# Nanobody substitutions against an HPt domain-containing protein

The target was an HPt domain-containing protein: MIKSKQLIPRFAEAISRLGGDEGLLREMAAITSADLPEVINETDQALCAGKSDQAASGLHKLKGMLSTFETGGATIEIEEMLSFARHREVAKAKTKFDHHRSEIDELVAEIALIATESFCGSGFQPALPIRFRKP

The starting nanobody, numbered sequentially rather than by an antibody scheme: QVQLVQSGGGLVQAGGSLRLSCAASVRISRIFAMGWYRQAPGKQRELVADILLSRVPNYADSGKGRFTISRDNAKNTVYLQMNRLKPEDTAVYYCHAQLTFWGDDEAWGQGTQVTVSS

The two are predicted to dock like this:
Amino acid sequence: MIKSKQLIPRFAEAISRLGGDEGLLREMAAITSADLPEVINETDQALCAGKSDQAASGLHKLKGMLSTFETGGATIEIEEMLSFARHREVAKAKTKFDHHRSEIDELVAEIALIATESFCGSGFQPALPIRFRKP
Amino acid sequence: QVQLVQSGGGLVQAGGSLRLSCAASVRISRIFAMGWYRQAPGKQRELVADILLSRVPNYADSGKGRFTISRDNAKNTVYLQMNRLKPEDTAVYYCHAQLTFWGDDEAWGQGTQVTVSS
């Protein structure tokens, strides 16, 4: 069970990088969460197809999107996947992507949770539903 | 392929006010940053004001205290209210959008002339 209060400590460093503006982080989470499923799907498809350039592009975008919220953990693993894809070792990148997929999915879910709670105390959109997006 | 359509502008006496409007072809709640730039004859385009999502306005020194940027998500429009206008504010004003913070996609409006007579 994940509560809004428990998610703020995880993203405290990201909030600090934004000058302490928690509301800005939550709004960035909303636009990121809208695009993340497509970026992940396109990246996975490129990895499965062995398309090194497309895989590298997708992994680079995914790293940029997620590292806004957290600079360690899953994002370090994505950087290694990107290195494999850039060196045309797409099979290694795919294996590492699959191995860390649950970590990536968990971070994505937590980003989505703070996005839906951005309306607490603001007076706007406090009742937005949380969508489950995993296939 | 975001399109930005500007309105407002024109000729005004020094000390007067104008409001510039910029309507987007997509929901502005999904646009990371929107703002206004201006370009006077013989000068480079410069930032006037921008706003990140719905929360963080930023103003250039030249307009600070006189200009106010706002986003109206319901009308899909960003506004620049310009008060106490000076002749040095004379320029073509451009609406600008940066679609995402992780990408390079941006859009510009067509430009609106603002002329402040002394």
């Amino acid at each position: 069970m994940i509560k809004s209060k428990q998610l703020i400590p995880r993203f405290a460093e990201a909030i600090s990088r934004l000058g302490g503006d928690e509301g800005l982080l939550r709004e960035m989470a909303a636009i990121t969460s809208a695009d993340l499923p497509e970026v992940i799907n396109e990246t996975d498809q490129a990895l499965c197809a062995g398309k090194s350039d497309q895989a590298a592009s997708g992994l680079h975008k995914l790293k940029g999107m997620l590292s806004t919220f957290e600079t360690g953990g899953a994002t370090i693993e994505i950087e290694e996947m990107l290195s494999f894809a850039r060196h045309r070792e797409v099979a290694k990148a795919k294996t590492k992507f699959d191995h860390h997929r649950s970590e990536i999915d968990e971070l994505v879910a937590e980003i989505a949770l703070i996005a839906t709670e951005s309306f607490c105390g603001s007076g706007f959109q406090p009742a937005l539903p949380i969508r489950f997006r995993k296939p | 392929q975001v399109q930005l359509v500007q309105s407002g502008g024109g000729l005004v006496q020094a000390g007067g006010s104008l409001r510039l409007s910029c309507a987007a072809s997509v929901r502005i709640s999904r646009i990371f940053a929107m703002g206004w730039y201006r370009q006077a004859p013989g000068k480079q385009r410069e930032l006037v004001a921008d706003i990140l999502l719905s929360r963080v306005p930023n103003y250039a020194d030249s307009g600070k205290g006189r200009f106010t940027i706002s986003r109206d998500n319901a009308k899909n429009t960003v506004y620049l209210q310009m008060n106490r206008l000076k002749p040095e504010d004379t320029a073509v004003y451009y609406c600008h959008a940066q679609l995402t913070f992780w990408g390079d996609d941006e859009a510009w409006g067509q430009g609106t002339q603002v002329t402040v007579s002394s």

All structures and effects on binding described here were predicted by computation, not measured.

## The CDR2 and CDR3 loops

With L53→I introduced into the binder, binding was predicted to weaken. In the starting design, this CDR2 leucine lay against E27 and I31 on a target helix, whereas the mutant could not be placed reliably. Isoleucine is the same size but branches next to the backbone, so the difficulty was probably one of shape. The starting design remained the current lead.

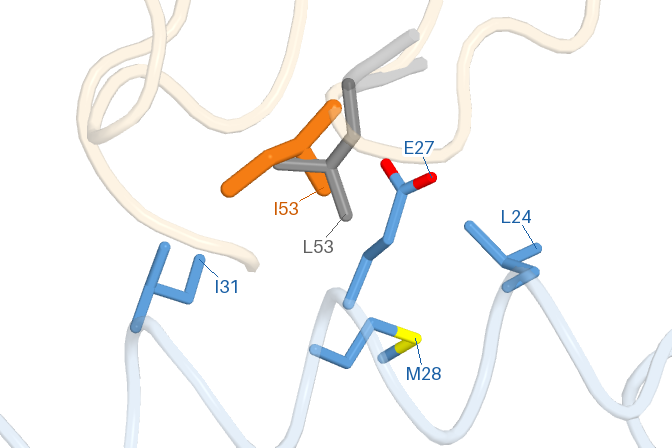
L53→I laid onto the earlier pose, with the old side chain in gray, the new one in orange and target L24, E27, M28 and I31 in blue. The close-ups each come from a single predicted structure, whose polar contacts are dashed; the discussion ignores those that don't recur across predictions.

The computed result for Q98→R, in CDR3, was tighter binding. Neither glutamine nor arginine kept a consistent hold on the target, so the contacts did not explain why a longer, positively charged side chain helped. R98 was carried forward.

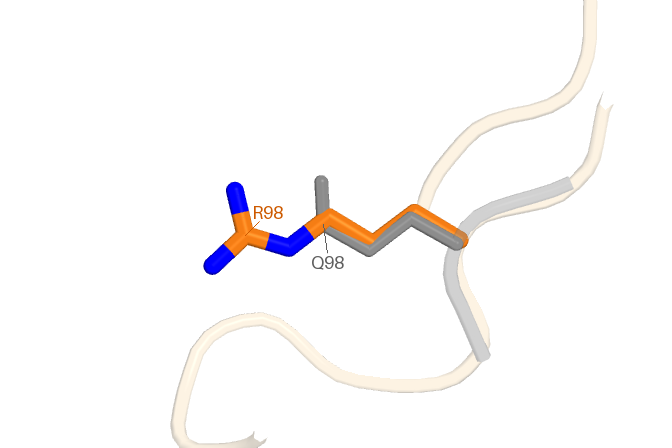
Q98→R, with no target residue near enough to draw.

L99→M and W102→F, placed together in the current lead, shifted predicted binding sharply for the worse. In CDR3, L99 had no regular partner, but W102 covered target I31, T32, D35 and M65. The mutant had no dependable binding mode. I suspected that phenylalanine was too small to replace the indole across that helical surface, although the two substitutions were not separated. Both were dropped.

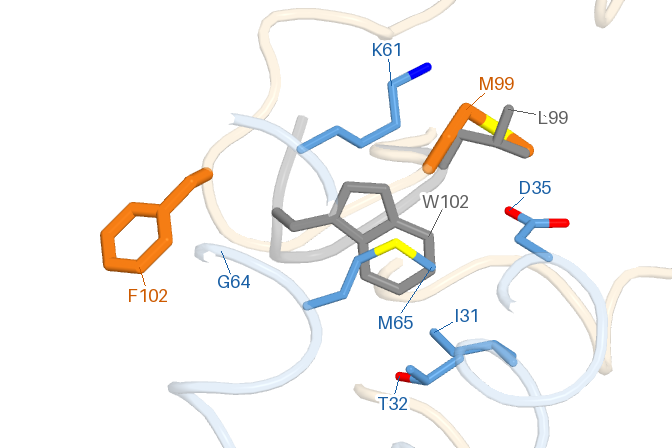
W102→F and L99→M superimposed on the earlier pose, with target I31, T32, D35, K61, G64 and M65.

When L52→I was introduced into CDR2, modelled binding improved. Both side chains only grazed target L24, leaving no obvious explanation at the interface. A β-branched residue may have suited the local backbone better. This mutant became the current lead.

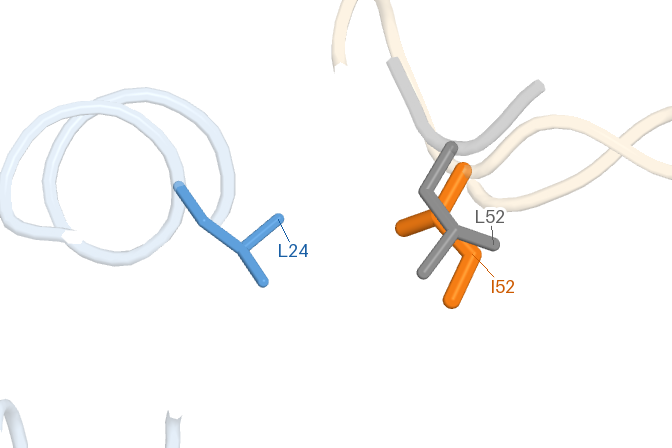
L52→I beside target L24.

For I52→M, at the same position, the prediction was weaker binding. Where isoleucine had only brushed target L24, methionine settled against it and also reached target F132. The added contact thus brought no net benefit, perhaps because a flexible chain costs more to order and supports the backbone differently. I52 stayed.

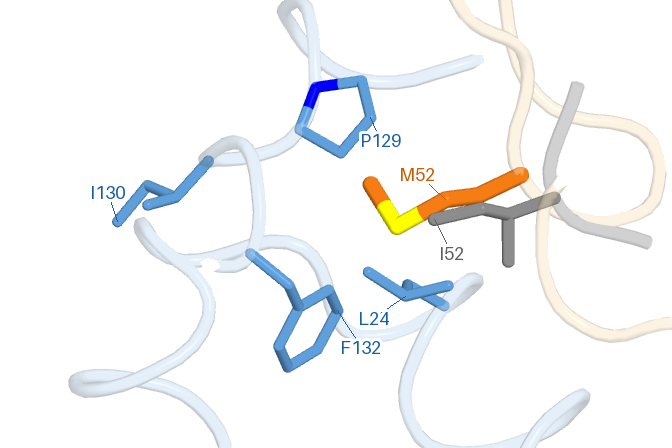
I52→M with target L24, P129, I130 and F132.

Putting F101→N into the current lead moved predicted binding unfavorably. The CDR3 phenylalanine had rested on target M28, I31 and T68. Asparagine still met M28, touched target F132 and hydrogen-bonded to T68, but no longer reached I31. The binder's neighboring W102 also lost its contacts with target I31 and D35. A hydrogen bond was apparently poor compensation for an aromatic ring on this largely nonpolar patch, and F101 was retained.

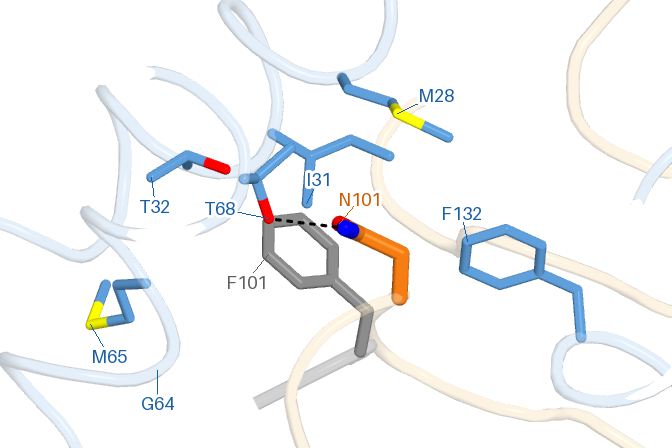
F101→N among target residues including M28, I31, T68 and F132.

With R55→Y and W102→Y introduced together, binding was expected to weaken greatly. In CDR2, R55 had formed salt bridges with target D21 and E27 while lying along G23 and L24. In CDR3, W102 had spanned target I31, T32, D35, G64 and M65. No convincing complex emerged for the mutant. Tyrosine removed the positive charge at one site and offered a smaller ring system at the other, and either could have been responsible. Neither was kept.

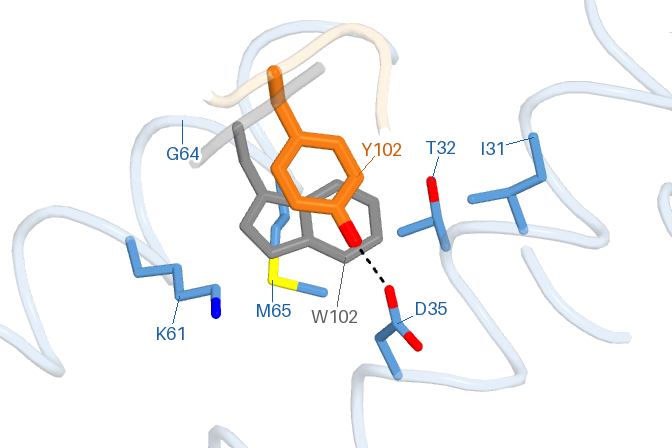
W102→Y with target I31, T32, D35, K61, G64 and M65.

The calculation for V56→W gave much weaker binding. This CDR2 valine had made no persistent contact with the target, yet with tryptophan there the binder no longer had a well-defined position. No lost valine contact accounted for that, but the bulky ring may have crowded nearby target loops or distorted CDR2. Valine was retained.

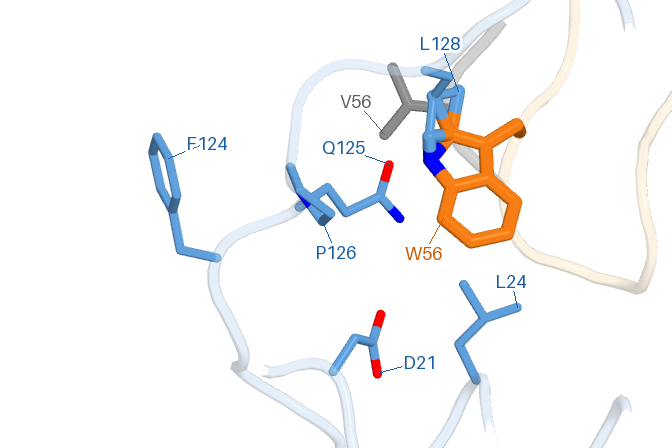
V56→W near target D21, L24, F124, Q125, P126 and L128.

G103→T, placed in CDR3 of the current lead, shifted predicted binding favorably. Neither residue engaged the target steadily, but contacts appeared elsewhere: binder Y37 met target K134, binder R55 reached target Q125, and binder V56 made a backbone hydrogen bond to that same glutamine. Replacing glycine restricts a backbone, so the effect may have come through a firmer loop and an adjusted seating of the binder. T103 was carried forward.

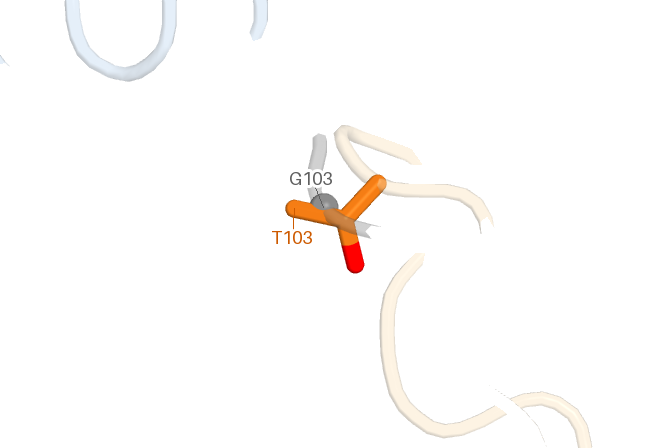
G103→T, with no target residue within drawing distance.

## CDR2 and the surface around target E27

Once R55→W was introduced, predicted binding fell steeply. The arginine had paired with target D21 and E27 and leaned against G23, L24 and Q125, while the tryptophan mutant yielded no trustworthy arrangement. An indole offers plenty of surface but cannot balance the charge of carboxylates, which suggested that this site needed a cation. The current lead was unchanged.

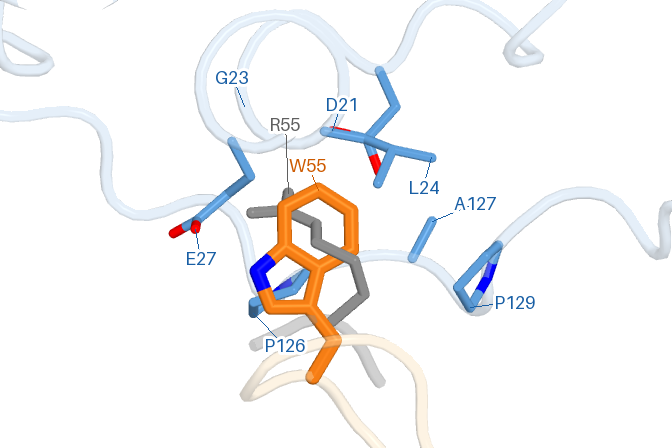
R55→W with target residues including D21, G23, L24 and E27.

Weaker binding was computed for S54→K. Serine had hydrogen-bonded to target E27 through both backbone and side chain. Lysine preserved the backbone bond and lay against the glutamate, but formed no salt bridge. A nearby positive charge was apparently not enough, and the short hydroxyl seemed to fit the geometry better. S54 stayed.

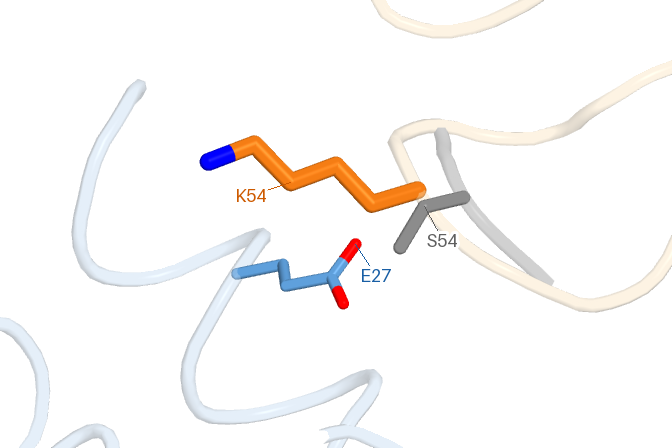
S54→K next to target E27.

In the current lead, L53→V changed modelled binding for the worse. Leucine at this stage touched target E27, M28 and I31, whereas valine reached only E27, and binder F101 lost its contact with target I31 as well. Taken with the earlier isoleucine, this suggested that β-branched residues held their bulk too near the backbone to cover the helix. The substitution was discarded.

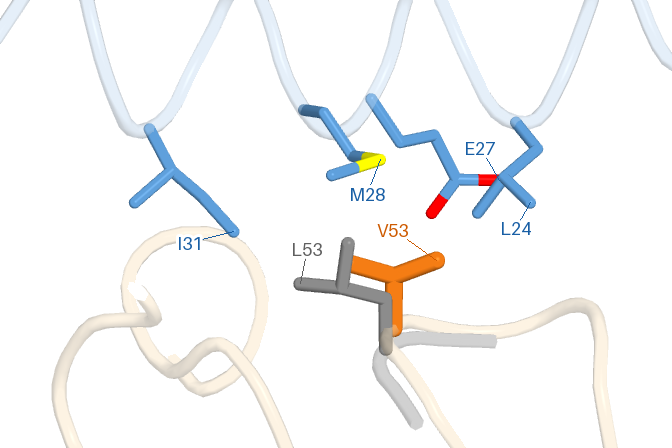
L53→V facing target L24, E27, M28 and I31.

With S54→P in the binder, binding was predicted to be far weaker. The serine's hydrogen bonds to target E27 gave way to a complex too uncertain to interpret. Proline has neither a hydroxyl nor an amide hydrogen, and its ring constrains the backbone, so it may have both removed those bonds and bent the turn carrying binder L53 and R55. Serine was again retained.

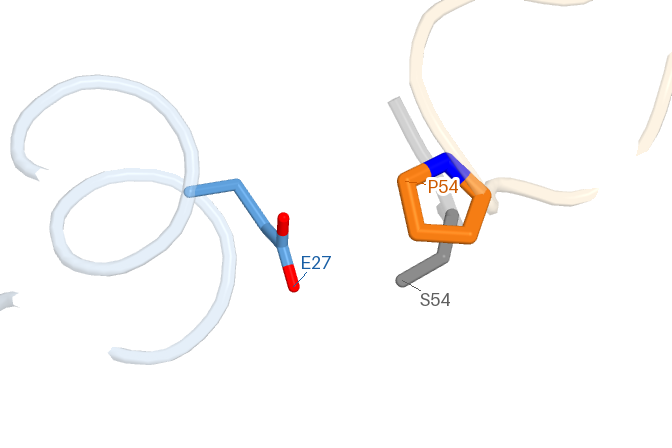
S54→P alongside target E27.

## The three CDRs against the target's helices and C-terminal stretch

For L99→R, the computation indicated tighter binding. Leucine at this CDR3 position had found no lasting partner, but arginine formed a salt bridge with target D35, at the edge of the patch under binder W102. The new charge pair plausibly outweighed the accompanying loss of contact between binder R55 and target Q125. R99 joined the current lead.

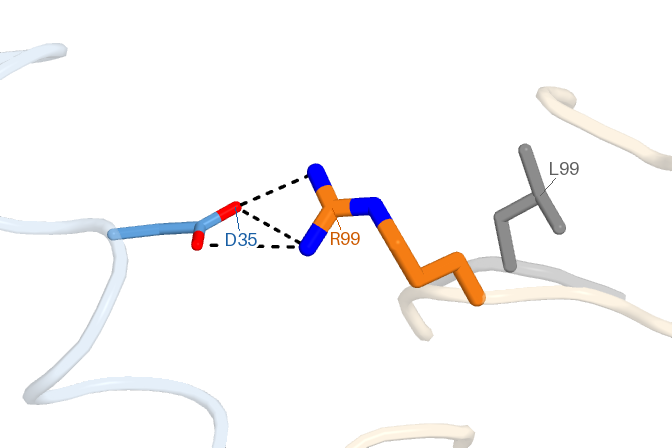
L99→R with target D35.

Adding A33→L to the current lead moved predicted binding in a favorable direction. The CDR1 alanine had no stable contact, and leucine only skimmed target F132 and R133. Binder R55 regained target Q125, while binder I52 lost target F132 and binder H96 lost target K134. These mixed changes gave no clear explanation, though the larger side chain may have altered how the target's C-terminal stretch lay on the binder. L33 was kept.

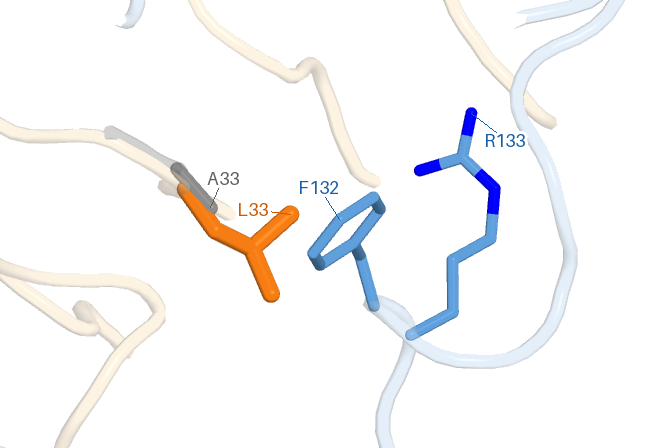
A33→L near target F132 and R133.

When R55→G was introduced into CDR2, binding was predicted to weaken severely. Arginine had held salt bridges to target D21 and E27 and rested along G23, L24 and Q125, whereas the glycine mutant could not be positioned with any certainty. Glycine removed both the charge and the long side chain, and may also have loosened the loop. Since bulky tryptophan had fared badly too, as had the double mutant carrying tyrosine, the loss of the salt bridges seemed the likeliest common cause. R55 stayed in the current lead.

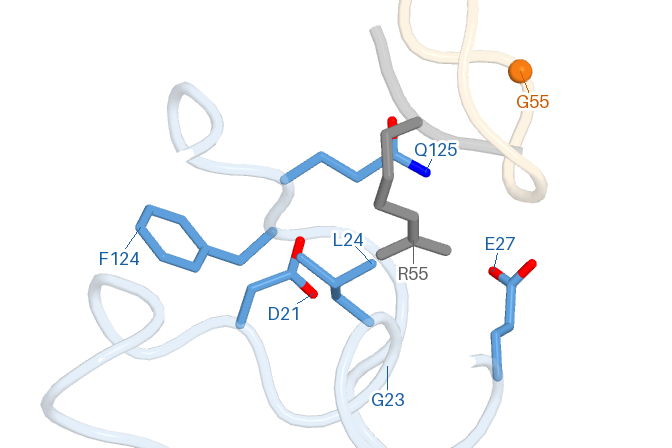
R55→G overlaid on the earlier pose, with target D21, G23, L24, E27, F124 and Q125.

Tighter binding was computed for L53→F and D105→E together. Leucine had been touching target E27 and M28, and phenylalanine extended that footprint to L24 and I31. Neither acidic residue at binder position 105, in CDR3, made a sustained contact. Binder V56 gained a contact with target L128 and a backbone hydrogen bond to target R133, while binder S54 lost its hydrogen bonds to target E27 and binder R55 let go of target Q125. A ring spanning successive helical turns was a chemically attractive explanation, but neither substitution was tested alone, so the gain belonged to the pair. Both were kept.

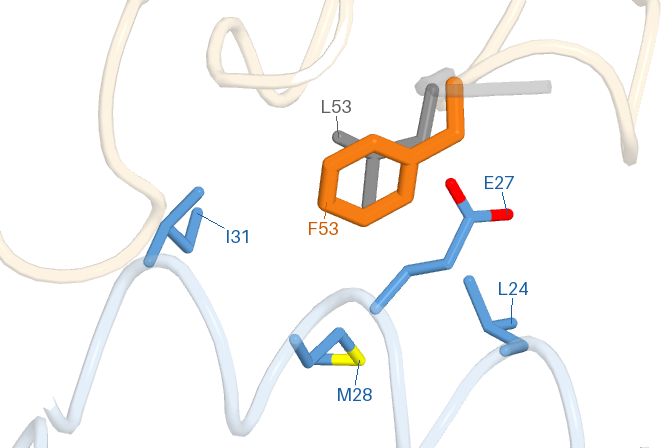
L53→F against target L24, E27, M28 and I31.

## The interface as a whole

The best design carried A33→L, L52→I, L53→F, Q98→R, L99→R, G103→T and D105→E. It was predicted to bind far better than the starting nanobody, with a confidently modelled interface.

Its sequence was: QVQLVQSGGGLVQAGGSLRLSCAASVRISRIFLMGWYRQAPGKQRELVADIIFSRVPNYADSGKGRFTISRDNAKNTVYLQMNRLKPEDTAVYYCHARRTFWTDEEAWGQGTQVTVSS

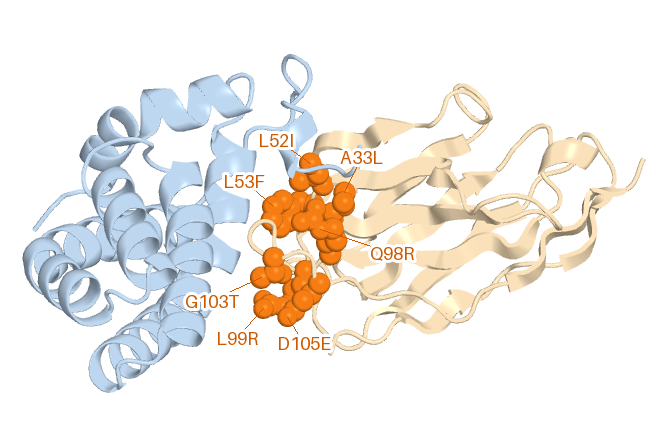
The whole final complex, with the target in pale blue, the binder in pale orange and side chains that differ from the start as orange spheres.

On the target's helices, the predictions favored large aromatic side chains. Binder F53 covered target L24, E27, M28 and I31, binder F32 and F101 shared target M28, I31 and F132, and binder W102 stretched from target I31 and D35 across to K61 and M65. The case for an aromatic was most direct at binder position 101, since F53 arrived in a pair, W102 was only replaced in pairs and F32 was never varied.

Beside that patch, the models favored arginines able to reach the target's carboxylates, with binder R55 meeting D21 and E27 and binder R99 meeting D35. The target's C-terminal stretch supplied another surface, where binder D50 and E106 formed salt bridges with target R133 and K134, respectively, and binder I52 and V56 lay against target L128. Those acidic residues went untested, but compact β-branched side chains did best at binder positions 52 and 56. L33, R98 and T103 were favored too, initially without a clear direct role, although in the final complex binder R98 hydrogen-bonded to the backbone of target F132 and binder T103 touched target K61.

The binder residues to avoid, on these predictions, were isoleucine or valine at 53, lysine and especially proline at 54, an uncharged residue at 55, tryptophan at 56, methionine in place of isoleucine at 52, a small polar residue at 101 and, less certainly, a smaller ring at 102.